Our target is a bacterial transcriptional regulator of the AlpA family, possibly just one domain of it.

Its sequence: MYLEENKTKEDYKRDLSNTKVLRMKELPDVVGAKSSTIYTWIREGKFPAPKKMQRISIWDKDVVENWVAEKLAS

The starting binder, a nanobody: QVKLQESGGGLVQPGESLTLSCAVSVRDFNFLSVGWYRQAPGKQREMVASIVTLFRTNYLDSVKGRFTVSRDNTKNTVKLQMNSLKPEDTAIYYCNAIRLDGDPLEHYWGQGTQVTVSS

Predicted starting complex, target first:
């Protein structure tokens, strides 16, 4: 997990709780898997597809969190 | 292999606090969903509190506002702070871990620690 030098883990946690969209750098912390695993899931159609905004992939946080909840229930 | 060992259980009076701790022996602790379940005699085991990686916490409705789950990824520990304990919180408390990148998902359990709140 990457954190900027000027932020604590608590500040980073607070930033993620307030956002509605996620980028790949944030997905491992929400999903509990490395980015390489998440990319594999995307290629296999097992993970929500991103939306593209000017060459940047984004995900709705609620969609990702619901996906995780369904995975834990299975 | 994931090994979990709970500590901190005991006998307390209503309104008192306890802190449960769980030591987790694993290589990739950061990618585990971790948490606490409890089981009272004659009842099914139920989820009390969980943490998915760093941020997502979930609580059983009856413990919200009283219990706080936390994890320390440098020490591979999970803690449950239990405040304002009630007799209905009496149960064996189990530490739990799940590998989210596994297929199928696999639960790992500790042996449990008894919490008794006198009436």
């Amino acid at each position: 997990m990457y954190l900027e030098e000027n932020k604590t883990k608590e500040d980073y946690k607070r930033d993620l709780s307030n956002t509605k969209v996620l980028r790949m750098k944030e997905l491992p912390d929400v999903v509990g898997a490395k980015s390489s695993t998440i990319y594999t899931w995307i290629r296999e159609g097992k993970f929500p597809a991103p939306k593209k905004m000017q060459r940047i992939s984004i995900w709705d946080k609620d969609v990702v969190e619901n996906w995780v909840a369904e995975k834990l229930a299975s | 292999q994931v090994k979990l060992q709970e500590s901190g259980g005991g006998l307390v009076q209503p309104g008192e606090s306890l802190t449960l701790s769980c030591a987790v022996s694993v290589r990739d602790f950061n990618f585990l969903s971790v948490g606490w379940y409890r089981q009272a005699p004659g009842k099914q085991r139920e989820m009390v509190a969980s943490i998915v990686t760093l941020f997502r916490t979930n609580y059983l409705d009856s413990v919200k506002g009283r219990f706080t789950v936390s994890r320390d990824n440098t020490k591979n520990t999970v803690k449950l702070q239990m405040n304002s304990l009630k007799p209905e919180d009496t149960a064996i408390y189990y530490c739990n871990a799940i590998r989210l990148d596994g297929d199928p998902l696999e639960h790992y359990w500790g042996q449990g620690t008894q919490v008794t709140v006198s009436s």

The site is a patch of helices and loops. Initially, the binder's CDR1 lies against the target's Gly32 to Lys34, CDR2 reaches Tyr12, Lys13, Leu16, Asp29 and Glu65, and CDR3 rests on Lys71 and Leu72. Numbering runs sequentially along each chain, without any antibody scheme. Every structure and binding effect here is predicted by computer rather than measured.

## Trial 1

We begin in CDR3 with Leu105→Pro, where leucine rests against the target's Lys71 and Leu72. The design ranks about the same, so we keep the start. Proline holds only Lys71, which the binder's Leu100 now also reaches, perhaps compensating.

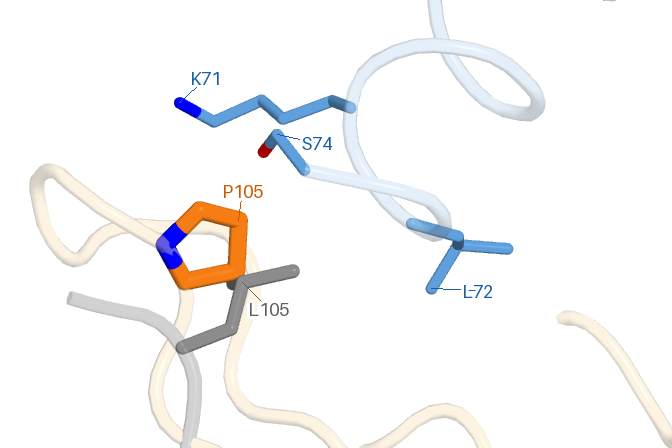
Leu105→Pro beside the target's Lys71, Leu72 and Ser74, with the old side chain gray, the new one orange and target residues blue. In every panel, a dashed line is a polar contact in that particular model; a bond that most other predictions lack is treated as absent in the text.

## Trial 2

Next come Phe31→Glu and Phe55→Asn. The first ring lies along the target's Gly32, Ala33 and Lys34, the second against its Lys13 and Leu16. The predicted effect is negative, and no reliable pose emerges. Losing nonpolar surface is a plausible cause, at either position or both.

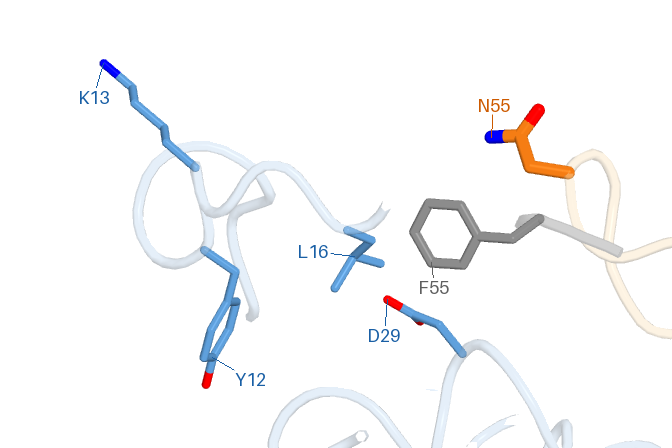
Phe55→Asn near the target's Tyr12, Lys13, Leu16 and Asp29.

## Trial 3

Now Thr53→Ser accompanies Leu105→Pro. The threonine touches the target's Gly32 and hydrogen-bonds to its Asp29 backbone. The pair is predicted to be harmless, but no improvement. Serine retains a hydroxyl, though the pose is too uncertain to say whether the bond survives.

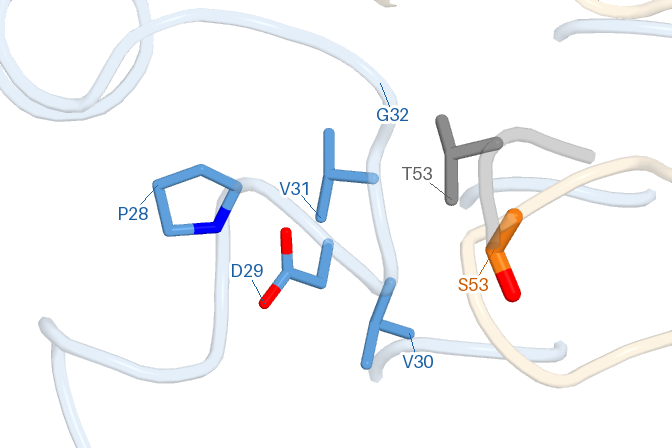
Thr53→Ser, laid onto the earlier pose, near the target's Pro28 to Gly32.

## Trial 4

Phe31→Met replaces the ring covering the target's Gly32 to Lys34. The ranking hardly moves. Methionine keeps Gly32 and Ala33 while losing Lys34, suggesting that a flexible nonpolar chain can do this job.

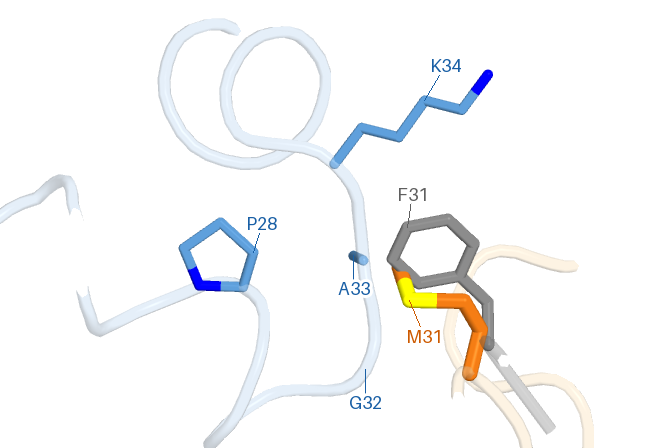
Phe31→Met beside the target's Pro28, Gly32, Ala33 and Lys34.

## Trial 5

With Leu105→Phe, a ring replaces the leucine on the target's Lys71 and Leu72. This variant is predicted to bind worse. Its placement is uncertain, but the broad, rigid side chain may fit poorly.

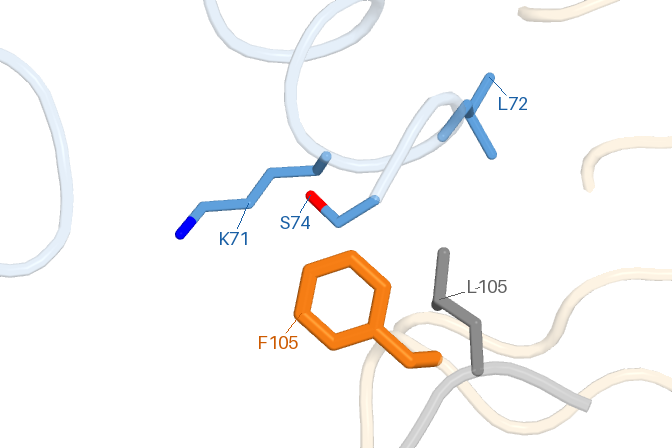
Leu105→Phe near the target's Lys71, Leu72 and Ser74.

## Trial 6

Thr53→Ser is paired with Leu105→Val, changing residues that meet the target's Asp29 and Gly32, and its Lys71 and Leu72, respectively. The predicted effect is neutral. Serine leans on the target's Val30 without the old hydrogen bond, while valine and the binder's Leu100 share Lys71. That bond seems dispensable here.

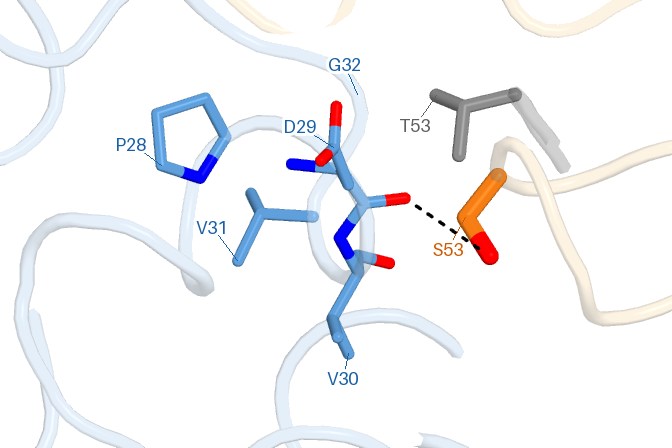
Thr53→Ser beside the target's Pro28 to Gly32.

## Trial 7

Asp101→Leu removes a CDR3 charge that only grazes the target's Gly32, Ala33, Thr37 and Trp41. The edit is predicted to be harmful, and leaves no dependable pose. Such faint contacts don't explain the loss, though a polar group may suit this spot.

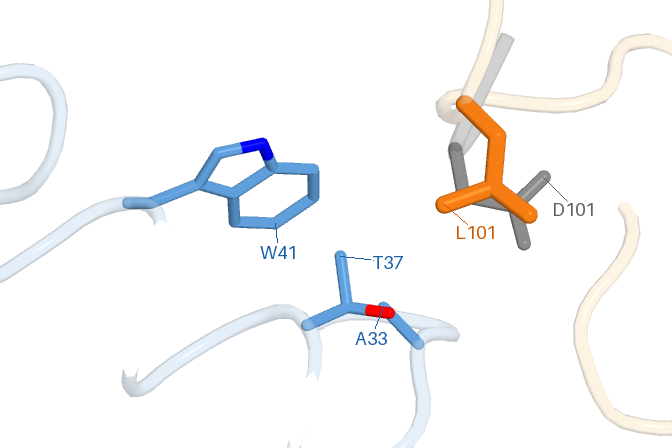
Asp101→Leu near the target's Ala33, Thr37 and Trp41.

## Trial 8

Leu105→Lys puts a charge where leucine meets the target's Lys71 and Leu72. It ranks level with the start. Lysine merely brushes the target's Ser74. Elsewhere, the binder's Thr53 loses its hydrogen bond but gains the target's Val68, its Phe55 gains Lys61, and its Arg27 nears the like-charged Lys34. Leucine's packing appears optional.

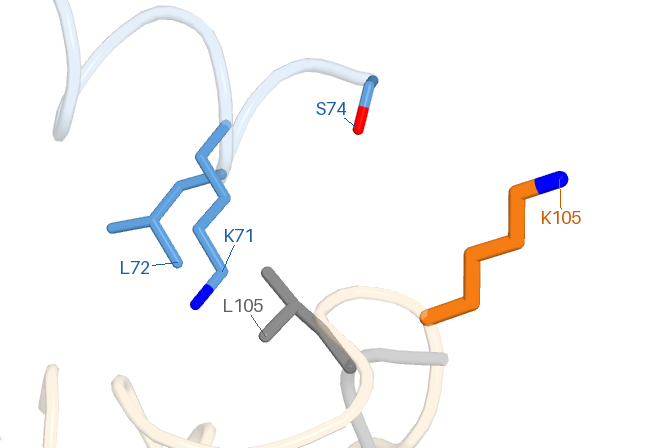
Leu105→Lys near the target's Lys71, Leu72 and Ser74.

## Trial 9

Here we have Ser33→Asn and Leu54→Arg. The serine scarcely reaches the target's Leu72, and the leucine lies against its Tyr12. The pair is predicted to bind far better, and becomes the best design so far.

Asparagine now packs against Leu72, and arginine forms a salt bridge with the target's Asp29. The binder's Val52 settles on the target's Val68 and Ala69, while its Thr53 switches hydrogen-bond partners from Asp29 to Glu65. Closer packing and matched charges probably help, but we cannot divide the credit between the edits.

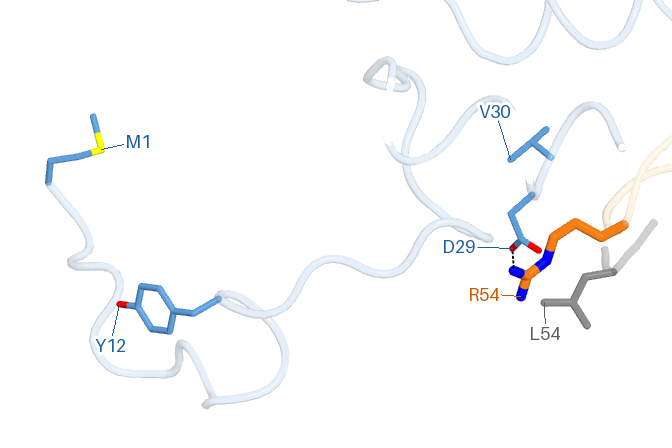
Leu54→Arg near the target's Tyr12, Asp29 and Val30.

## Trial 10

To that design we add Phe55→Trp, Thr57→Glu, Asn58→Val and Leu105→Pro. The phenylalanine now touches the target's Leu16 and Ser17, and the leucine its Lys71 and Leu72; the other two have no lasting target contact. The predicted effect is positive, and all four are carried forward.

Tryptophan spans the target's Thr19, Leu22, Val30, Lys61 and Glu65. The binder's Glu57 and Val58 make no stable contact, and Pro105 only skims Lys71. Its Asp101 gains the target's Ala33 and Trp41, while Thr53 leaves Val68 and Arg54 loses its salt bridge. The larger ring, covering nonpolar groups and the stems of charged side chains, is a plausible contributor, but is not tested alone.

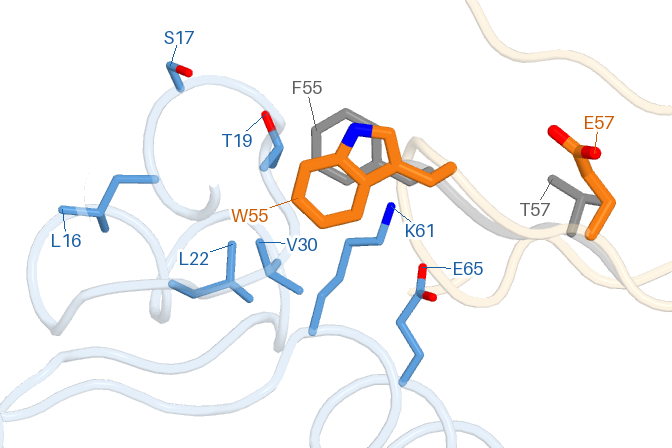
Phe55→Trp and Thr57→Glu, with the target's Leu16, Thr19, Leu22, Val30, Lys61 and Glu65.

## Trial 11

Asp103→Gly removes a CDR3 side chain that just brushes the target's Lys46. The variant ranks better and takes over as the best design so far.

Glycine has no persistent contact, but the binder's Asp101 now makes a salt bridge with the target's Lys34 and hydrogen bonds to that residue's backbone and to Thr37. It gives up Trp41, and the binder's Val52 loses Leu72. Glycine's flexibility may let the loop position Asp101 more favorably.

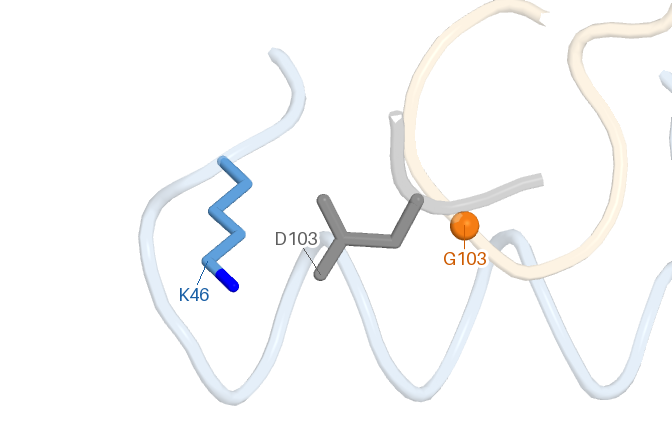
Asp103→Gly near the target's Lys46.

## Trial 12

Now take Asn30→Gly, Arg54→Ile, Trp55→Phe and Leu100→Phe. The asparagine has no regular target partner, and the arginine grazes the target's Asp29 and Val30. The tryptophan covers the patch around its Leu22, and the leucine lies on its Lys71 and Leu72. The predicted effect is strongly negative, with no trustworthy pose. Shrinking one ring or introducing another could be responsible.

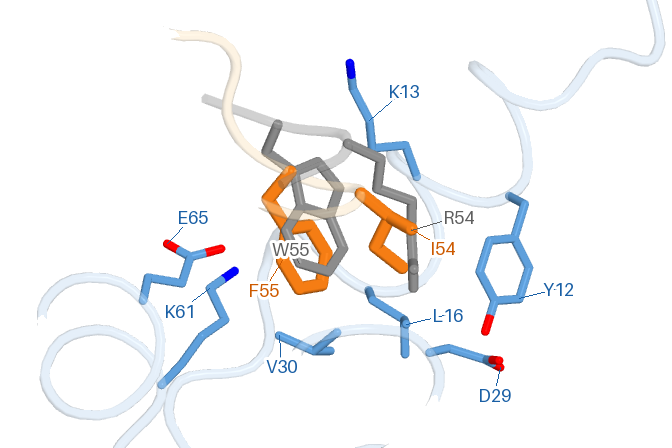
Trp55→Phe and Arg54→Ile near the target's Leu16, Asp29, Val30, Lys61 and Glu65.

## Trial 13

Thr53→Ile comes with Leu100→Phe. The threonine touches the target's Val30 and hydrogen-bonds to its Glu65; the leucine meets Lys71 and Leu72. This design ranks far worse and cannot be placed reliably. Isoleucine has no hydroxyl to offer Glu65, and phenylalanine may crowd its neighbors; either could matter.

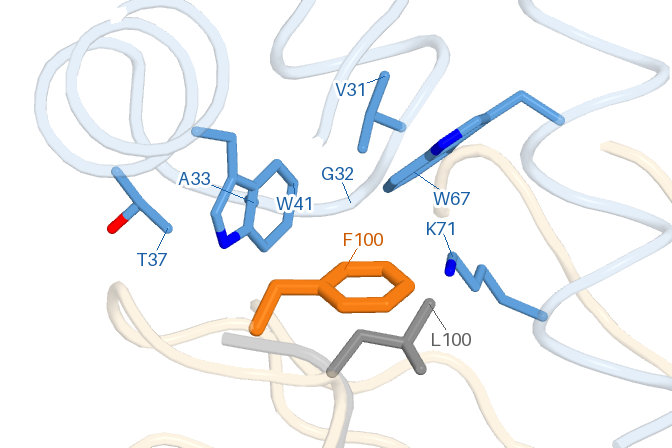
Leu100→Phe near the target's Ala33, Thr37, Trp41, Trp67 and Lys71.

## Trial 14

Phe31→Trp enlarges the ring lying on the target's Pro28 and Gly32 to Lys34. This single edit is predicted to be very harmful. No clear pose results, but since methionine was tolerated earlier, the double ring is probably too bulky.

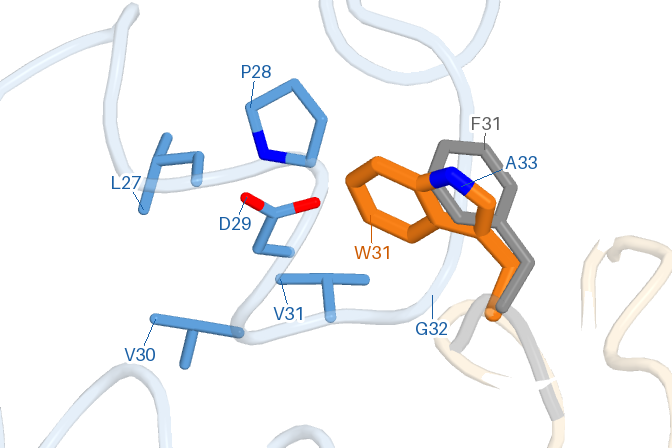
Phe31→Trp, laid onto the earlier pose, beside the target's Leu27 to Ala33.

## Trial 15

Consider Asn33→Ser, Thr53→Ser, Arg54→Leu and Trp55→Phe. The asparagine touches the target's Leu72, the threonine its Val30 and Glu65, the arginine faintly its Asp29 and Val30, and the tryptophan the Leu22 patch. The variant is predicted to bind far worse, and its pose is unresolved. Three edits restore starting residues, so the earlier gains are probably undone.

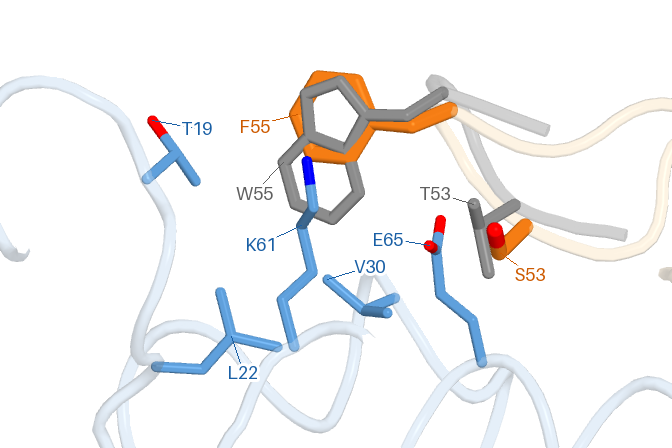
Trp55→Phe and Thr53→Ser, laid onto the earlier pose, near the target's Thr19, Leu22, Val30, Lys61 and Glu65.

## Trial 16

Asn33→Ser, Thr53→Ser and Trp55→Phe return, now with Arg54→Gly, altering the same contacts. The result ranks far worse than the best design so far, again without a credible pose. Neither leucine nor glycine rescues the combination, though the shared edits and the missing arginine remain entangled.

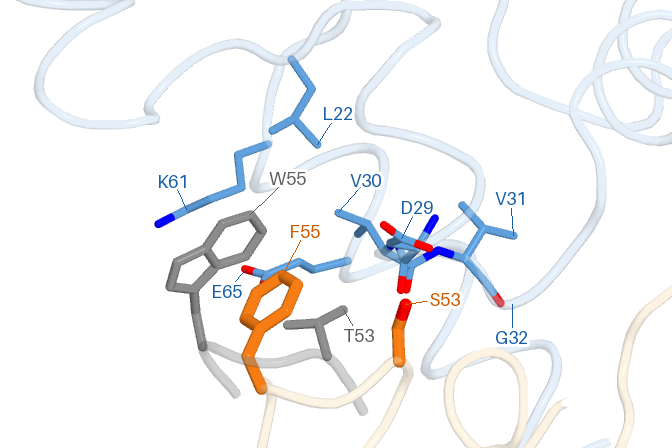
Trp55→Phe and Thr53→Ser, laid onto the earlier pose, near the target's Leu22, Asp29, Val30, Lys61 and Glu65.

## Trial 17

Asn33→His and Trp55→His change the residues on the target's Leu72 and its Leu22 patch. Together they are predicted to be very harmful. The binder's His33 keeps Leu72 and adds a hydrogen bond to the target's Val31 backbone. However, His55 holds no stable contact, and the binder's Arg56 loses its salt bridge to the target's Asp62. The smaller, more polar ring at 55 is the likelier cause.

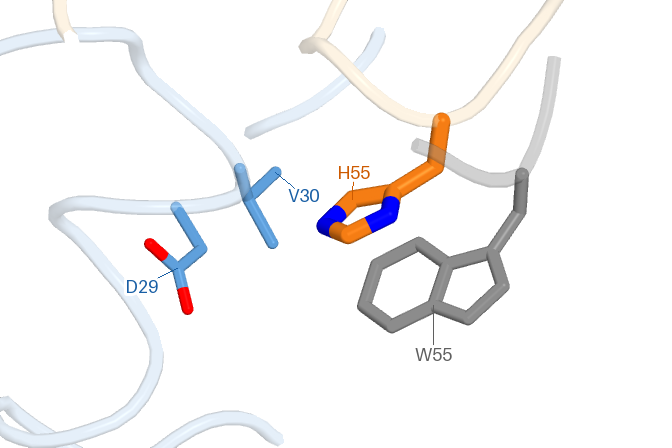
Trp55→His, with the old binder laid onto the new pose, near the target's Asp29 and Val30.

## Trial 18

Phe31→Ser and Thr53→Lys replace the ring on the target's Pro28 and Gly32 to Lys34, and the threonine on its Val30 and Glu65. The predicted effect is sharply negative, and the binder's position is uncertain. Serine likely covers too little surface, while lysine may be too long despite the nearby acid.

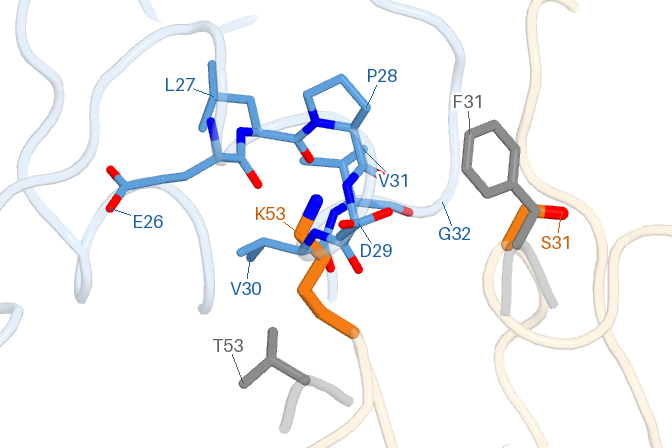
Thr53→Lys and Phe31→Ser, laid onto the earlier pose, near the target's Glu26 to Gly32.

## Trial 19

Pro104→Asp changes a CDR3 residue with no sustained target contact. The design ranks far worse and yields no convincing pose. Contacts don't explain this; proline may hold the loop in shape, or the added charge may disturb it.

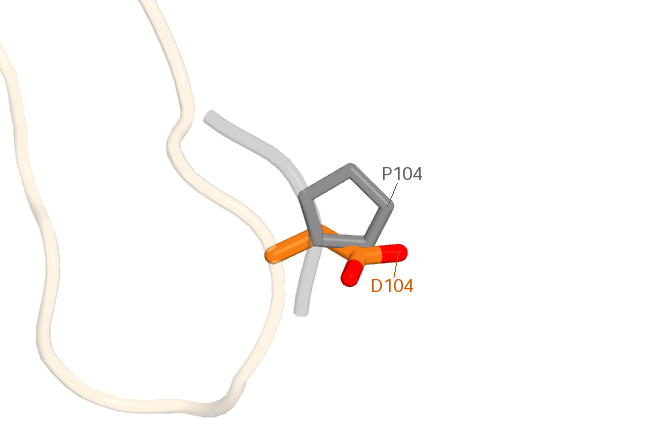
Pro104→Asp, with no target residue close enough to draw.

## What the target wants

The overall best comes from trial 11, carrying Ser33→Asn, Leu54→Arg, Phe55→Trp, Thr57→Glu, Asn58→Val, Asp103→Gly and Leu105→Pro. It ranks far better than the start, with a confidently predicted interface.

Its sequence: QVKLQESGGGLVQPGESLTLSCAVSVRDFNFLNVGWYRQAPGKQREMVASIVTRWREVYLDSVKGRFTVSRDNTKNTVKLQMNSLKPEDTAIYYCNAIRLDGGPPEHYWGQGTQVTVSS

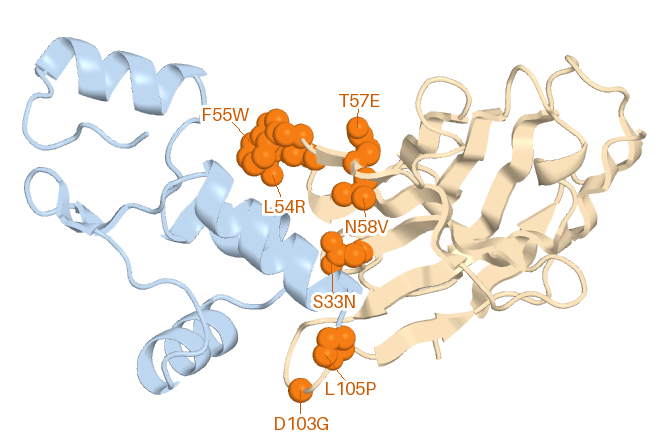
The whole final complex, with the target pale blue, the binder pale orange and side chains that differ from the start as orange spheres.

The predictions favor a broad ring, the binder's Trp55, over the target's Leu22 and Val30, and a medium-sized nonpolar residue, Phe31, along its Gly32 to Lys34. Against the target's helix from Val68 to Leu72, they favor the binder's compact Asn33 and aliphatic Val52, Ile98 and Leu100.

Polar contacts complete the modelled interface. The binder's Thr53 offers a hydroxyl to the target's Glu65, its positive Arg56 meets Asp62, Glu65 and Asn66, and its negative Asp101 meets Lys34 and Thr37, apparently supported by Gly103 and Pro104 in the same loop.

The predictions argue against tryptophan at binder position 31, leucine at 101, aspartate at 104 and phenylalanine at the otherwise tolerant 105. More tentatively, since these edits came only in combinations, they discourage polar residues at 31, larger ones at 53, smaller ones at 55 and phenylalanine at 100.